Fitting a helical minibinder to a CENP-V/GFA domain

How can a helix cover a surface where nonpolar side chains, exposed backbone and charged groups lie close together? That is the problem posed by this site, built mostly of strands and loops, on a CENP-V/GFA domain-containing protein from Pseudomonadota.

Target sequence: MTVMLTGQCQCGAIRYTVQGDPAYSALCHCGDCRASAGAPMVGWALFPEDKLIISGEPVSYRSSENAIRQFCGTCGTGLFYRNPVVFPGGIDLQTATLDDQDAIPPQAHIQWAEAAPWVKAIQDLPRFDRYPEAP

Starting binder, 88 residues: QRRLSEEELEARRRTALEVFARIREGFRAGESLDAIKRRLQAEYAARGDWRAQFMLAFVYIFLRSEGGRLDSSLDANRDEFLRRLRRQ

In silico complex, binder last:
């Protein structure tokens, strides 16, 4: 029996199901991913495209000659990345959009050379379960 | 950001050759590609072999999609994959 996972954009207009295990799962720190998501890193899981079923119509943005990023046109949530030259027939999904946040934990950091310098010490920041109380 | 050194390129090539050899062994033992991928992924993960894990991912996608289709032998698919790997 294959594993089936689900995910969606923030507003629910784009939903997906994916079957099977990812080919990889990683946190990407490259500048393009940071700019695209407005975030310090992005989690990606790569699947064969034929294992993914998408409901709704994501908007496509050609971010480079061969890179296509897909997002929800209503709420802006980034969802997919395709590169027909680097991995034809594959699709990356942003793991933060999975309904189960623990389903596909990252196995590694990639593009670590481009990580913001403060990211290396992120675990040293104070952690508050909610907003901290005002002094 | 920087270009890969000759040693880094050769290490990638060696890893790809190993992955293809392991896949061939699995096919000869009657395993499906998906079963081989699952087994090898678990094996490489247990050893902490990140280069092999990522290489397996790209080889798997290639074989599932374009390079593993129809009239190509596994050796021909390996050679084409290696040509693409040199181009990055």
């Amino acid at each position: 029996m294959t594993v089936m996972l689900t995910g969606q954009c923030q507003c629910g207009a784009i939903r997906y199901t994916v079957q099977g295990d990812p080919a990889y799962s990683a946190l990407c720190h490259c500048g393009d991913c940071r700019a695209s998501a407005g975030a310090p890193m992005v989690g990606w899981a790569l699947f064969p495209e034929d294992k993914l079923i998408i409901s709704g119509e994501p908007v496509s943005y050609r971010s480079s000659e061969n890179a296509i990023r897909q997002f929800c046109g209503t709420c802006g949530t980034g969802l997919f990345y395709r590169n027909p030259v680097v991995f034809p027939g594959g699709i990356d999904l942003q793991t933060a959009t999975l309904d189960d946040q623990d389903a596909i934990p990252p196995q590694a950091h990639i593009q670590w050379a481009e990580a913001a310098p403060w990211v290396k010490a992120i675990q040293d920041l104070p952690r508050f379960d909610r907003y901290p109380e005002a002094p | 950001q920087r270009r890969l050194s000759e040693e880094e390129l050769e290490a990638r090539r060696r890893t790809a050759l190993e992955v293809f050899a392991r896949i061939r062994e699995g096919f000869r033992a009657g395993e499906s590609l998906d079963a081989i991928k699952r087994r090898l992924q678990a094996e490489y993960a247990a050893r902490g072999d990140w280069r092999a894990q990522f290489m397996l991912a790209f080889v798997y996608i290639f074989l599932r999609s374009e390079g593993g289709r129809l009239d190509s032998s596994l050796d021909a698919n390996r050679d084409e994959f290696l040509r693409r790997l040199r181009r990055q």

All structures and binding effects here come from computational prediction, not from laboratory measurement. Each round makes swaps in the best binder so far, called the reference.

Q: In round 1, how does Q41R with A42D fare against the reference?

A: It is predicted to fare about equally. On binder helix 2, Gln41 only grazes the target, whereas Arg41 forms a salt bridge with target Asp21. Binder Lys37, however, loses its hydrogen bond to the backbone of target Pro22, perhaps cancelling the gain. Position 42 makes no lasting contact either way.

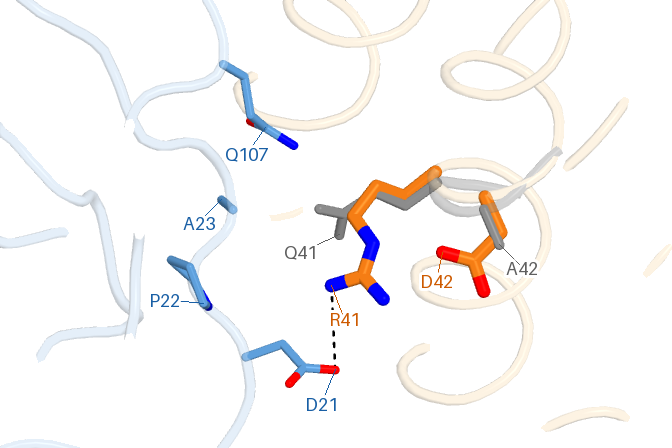
Q41R and A42D, with old side chains gray, new ones orange, and target Asp21, Pro22, Ala23 and Gln107 blue. Dashes in these pictures mark polar contacts in a single prediction; the description keeps to bonds found in a majority of the models.

Q: Does W50P with A57F strengthen binding?

A: No, predicted binding gets weaker. On binder helix 3, Trp50 rests on target Gln107 and Ala108, and Ala57 on target Ala23 and Tyr24. The variant cannot be placed reliably. Proline removes a broad ring and phenylalanine adds bulk, so either could be responsible.

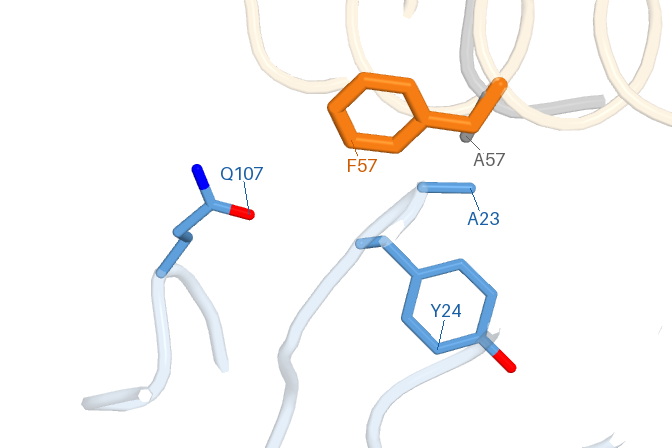
A57F with target Ala23, Tyr24 and Gln107.

Q: Which binds more strongly, the reference or R64M with E66Y?

A: Neither; they look equivalent in the model. Binder Met64 keeps arginine's contact with target Pro48, giving up both a salt bridge to target Asp50 and a like-charge encounter with target Lys51. Binder Tyr66 loses glutamate's contact with target Pro88.

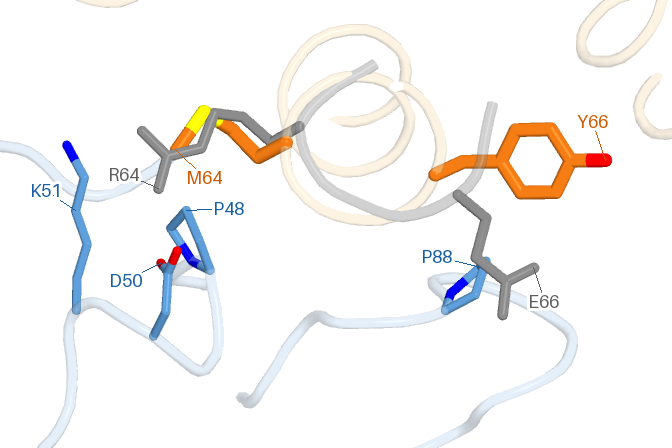
R64M and E66Y with target Pro48, Asp50, Lys51 and Pro88.

Q: Any binding penalty from F58V with R64E?

A: Yes, a penalty is predicted. Valine replaces a ring that skims target Tyr24, Val86 and Phe87, while glutamate reverses the charge facing target Asp50. With no dependable bound structure, the cause stays open.

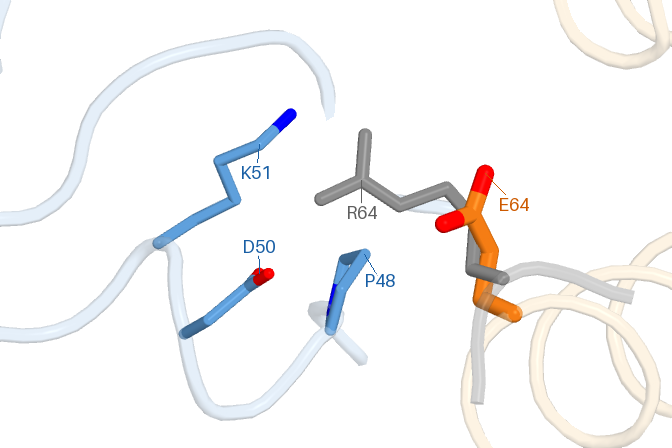
R64E with target Pro48, Asp50 and Lys51.

Q: How does A57F fare on its own?

A: It is predicted to fare worse. Alanine's methyl group sits against target Ala23 and Tyr24, probably leaving too little room for a ring, though the variant's placement is uncertain. This swap could account for round 2 without the proline.

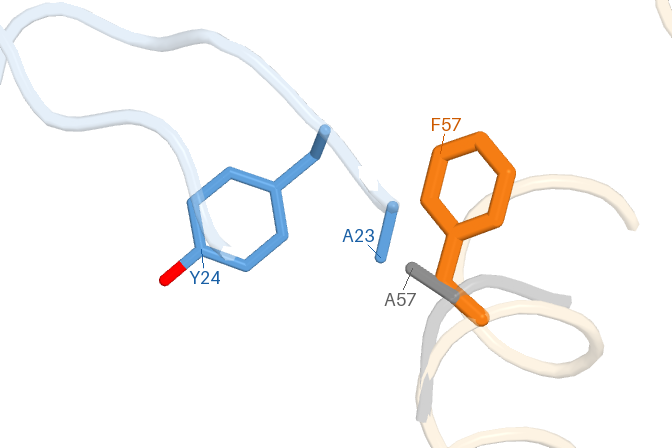
A57F with target Ala23 and Tyr24.

Q: Does A57I with R64Q strengthen binding?

A: No, computed binding is far weaker, and no trustworthy complex emerges. Branched isoleucine plausibly crowds target Ala23 and Tyr24, while glutamine cannot keep the salt bridge to target Asp50. Their shares of the loss are unresolved.

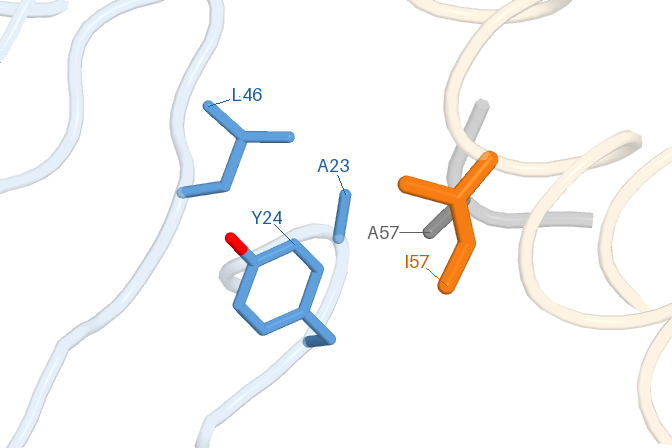
A57I with target Ala23, Tyr24 and Leu46.

Q: Rank Q53F with F58R against the reference: which binds more strongly?

A: The variant is predicted to be far stronger, and becomes the reference. On binder helix 3, Gln53 hardly reaches target Gln107, whereas Phe53 lies against both it and target Tyr24. Binder Arg58 settles on target Phe87, which the old ring only brushed.

Phenylalanine may bury more nonpolar surface, and arginine's long chain and flat charged tip can suit an aromatic neighbour, but neither swap is tested alone. Elsewhere, binder Gln41 gains a hydrogen bond to the backbone of target Ala23 and binder Gln88 meets target Val85, while binder Trp50 and Ala57 lose some packing.

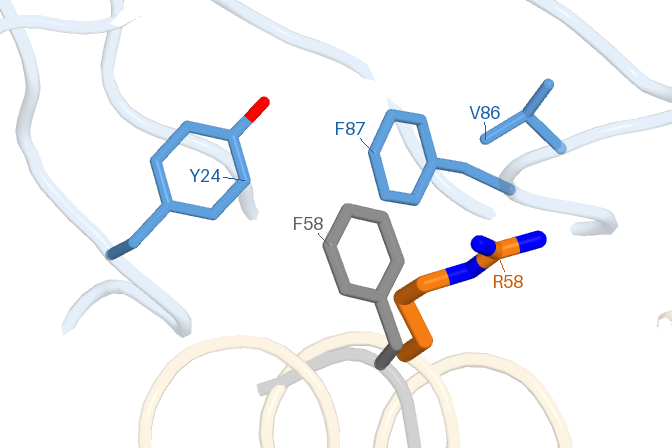
F58R with target Tyr24, Val86 and Phe87.

Q: Any binding penalty from K37Q?

A: None; the prediction is a bonus, and the swap is kept. On binder helix 2, Gln37 gives up lysine's hydrogen bond to the backbone of target Pro22, and binder Gln41 takes it over. An amide can both donate and accept hydrogen bonds, so Gln41 may suit this stretch of backbone better.

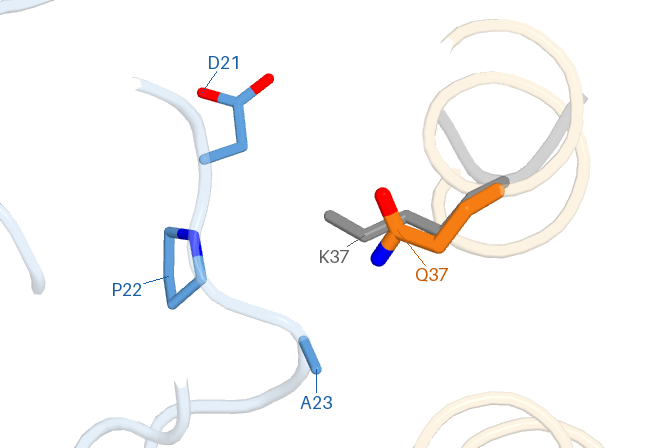
K37Q with target Asp21, Pro22 and Ala23.

Q: How does R64E fare by itself?

A: About equally, by prediction. Binder Glu64 still leans on target Pro48, although the salt bridge with target Asp50 becomes a meeting of like charges. New contacts, including a hydrogen bond from binder Gln37 to the backbone of target Pro22, may compensate. This casts suspicion on F58V in round 4, though the reference has since changed.

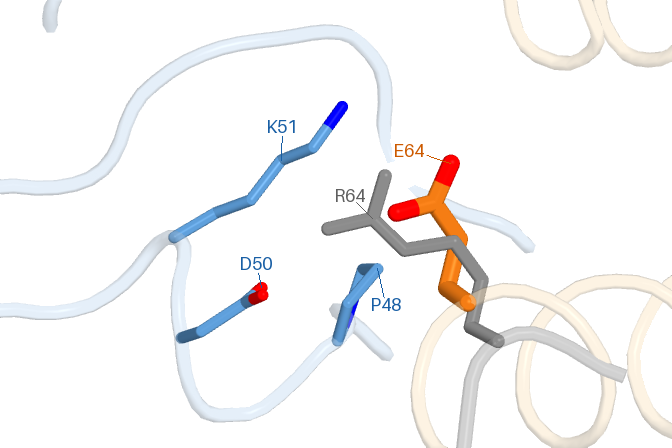
R64E with target Pro48, Asp50 and Lys51.

Q: Does F27G with I61F strengthen binding?

A: Yes, modelled binding strengthens, and both swaps carry forward. Binder Phe61, on helix 3, keeps isoleucine's contacts with target Leu46, Pro48, Phe87 and Gly90 and adds target Phe47, Pro88 and Gly89. Some contacts lapse, including the salt bridge from binder Asp34 to target Lys51. The wider coverage may help, but so may the helix 1 swap, although position 27 has no stable target contact before or after.

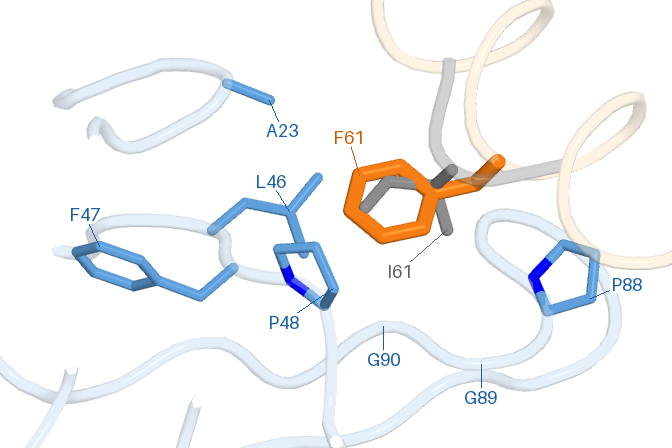
I61F with target Leu46, Phe47, Pro48 and Pro88 through Gly90.

Q: Which ranks higher, the reference or F54V with S65V?

A: The reference is expected to bind more strongly. Binder Phe54 spans target Tyr24, Ala26, Ala108 and Ile110, and the shorter valine loses this nonpolar patch. That is the likelier cause, since binder position 65 touches target Pro88 either way.

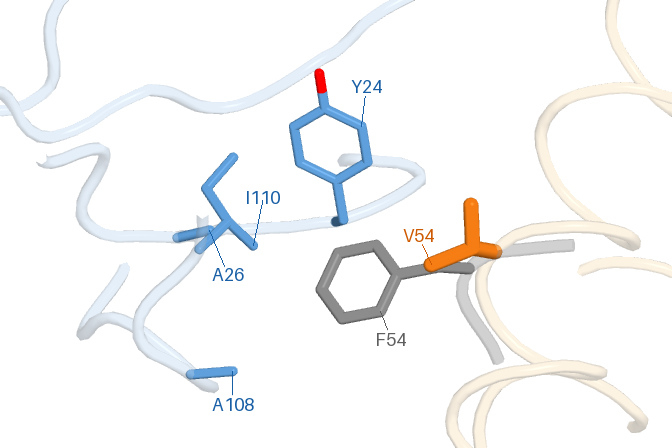
F54V with target Tyr24, Ala26, Ala108 and Ile110.

Q: Any binding penalty from Y60E with S65D?

A: Yes, a computed penalty. Binder position 60 trades a glancing touch on target Pro48 for one on target Ala23, and position 65 stays on target Pro88. These contacts explain little, though partly shielding new carboxylates from water could be costly.

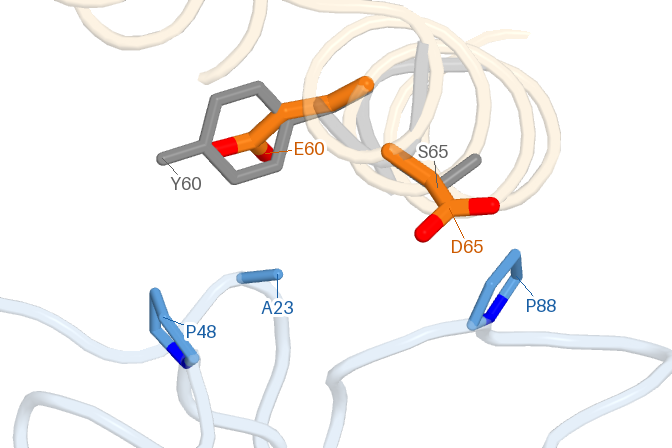
S65D and Y60E with target Ala23, Pro48 and Pro88.

Q: How does L33V compare with the reference?

A: It fares about equally in the prediction. Neither leucine nor valine at this helix 2 position holds a contact with the target.

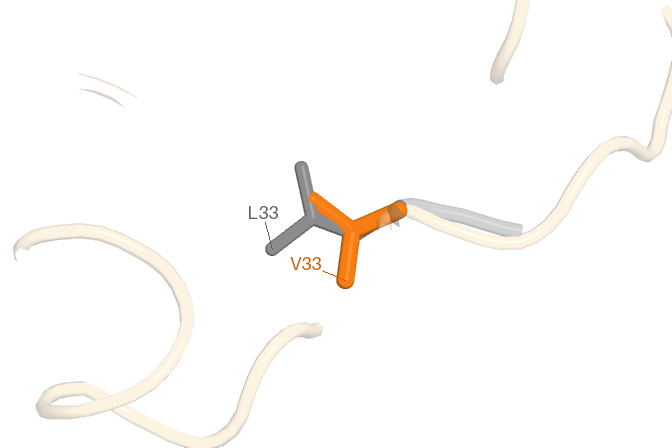
L33V, with no target residue near enough to draw.

Q: Does Q88E strengthen binding?

A: No, predicted binding stays about the same. The binder's terminal Gln88 touches target Val85 and glutamate does not, suggesting that this contact is dispensable.

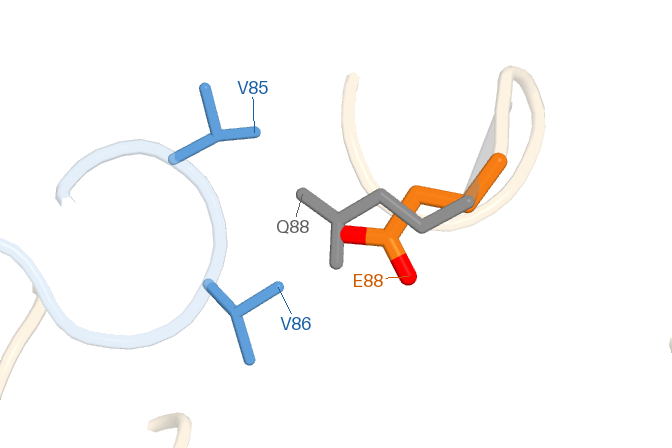
Q88E with target Val85 and Val86.

Q: Rank R58Y against the reference: which binds more strongly?

A: The reference does, as modelled. Binder Arg58 lies along target Val86 and Phe87, while tyrosine keeps only the valine contact. Phenylalanine also meets this loop poorly, so a flexible side chain may follow it better than a rigid ring.

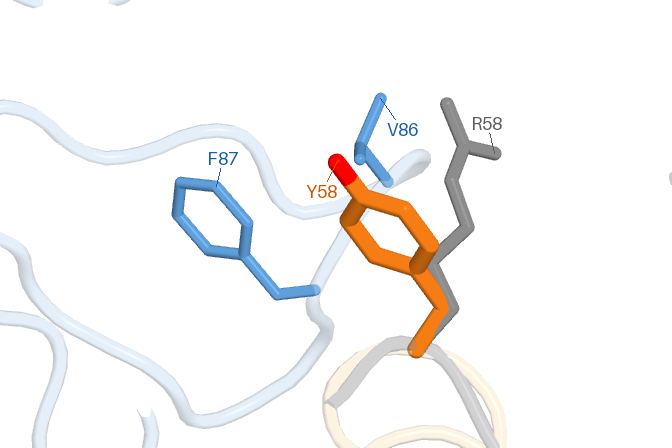
R58Y with target Val86 and Phe87.

Q: Any binding penalty from F62R with S65Y?

A: None is predicted, and no bonus either. Binder Phe62 scarcely meets target Pro88, whereas Arg62 presses against it and hydrogen-bonds to the backbone of target Val85. Binder Tyr65 keeps serine's contact with target Pro88. Why the added contacts bring no gain is unclear.

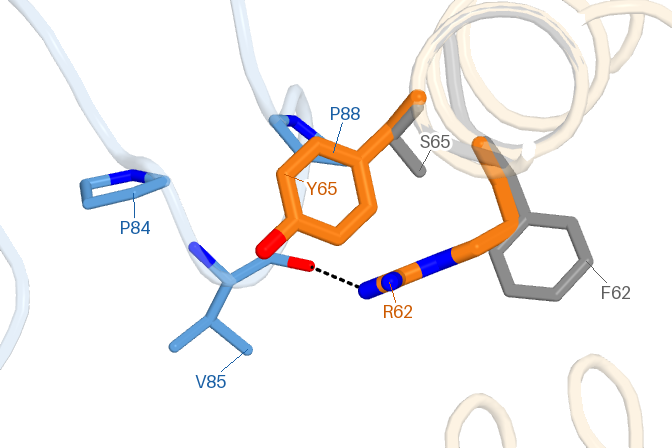
F62R and S65Y with target Pro84, Val85 and Pro88.

Q: How does F61V fare against the reference?

A: It is predicted to fare about equally, so Phe61 stays. Valine retains only target Leu46, Pro48 and Gly90, but binder Asp34 regains its salt bridge with target Lys51, and binder Arg58 hydrogen-bonds to the backbone of target Val86. These may offset the lost coverage, and the tie cautions against crediting round 10 to the ring alone.

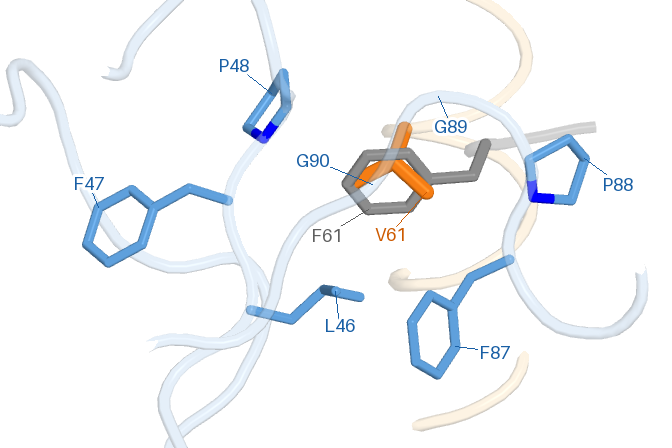
F61V with target Leu46 through Pro48 and Phe87 through Gly90.

The best design overall carries F27G, K37Q, Q53F, F58R and I61F. Its predicted binding is far better than the start's, with a confidently modelled interface.

Final sequence: QRRLSEEELEARRRTALEVFARIREGGRAGESLDAIQRRLQAEYAARGDWRAFFMLARVYFFLRSEGGRLDSSLDANRDEFLRRLRRQ

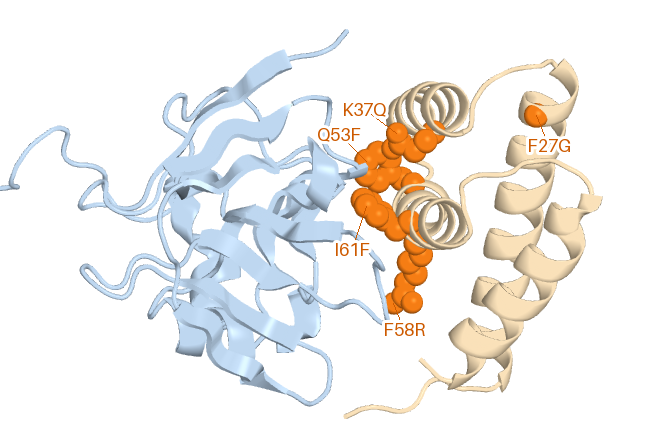
The final complex, with the target pale blue, the binder pale orange and side chains that differ from the start as orange spheres.

The predictions favor a largely nonpolar face on binder helix 3. Phenylalanines at 53 and 54 cover target Tyr24 and its neighbours, a small alanine fits at 57, and arginine at 58 follows target Val86 and Phe87. Position 61 takes a hydrophobic side chain, ring or branched, against target Leu46, Pro48 and Gly90. On helix 2, they favor glutamine at 37, with Gln41 hydrogen-bonding to the backbone of target Pro22 and Ala23.

The salt bridge from binder position 64 appears optional. The predictions argue against bulk at 57 and tyrosine at 58 and, less certainly because the swaps come in pairs, against valine at 54 or 58 and acidic residues at 60 and 65 together.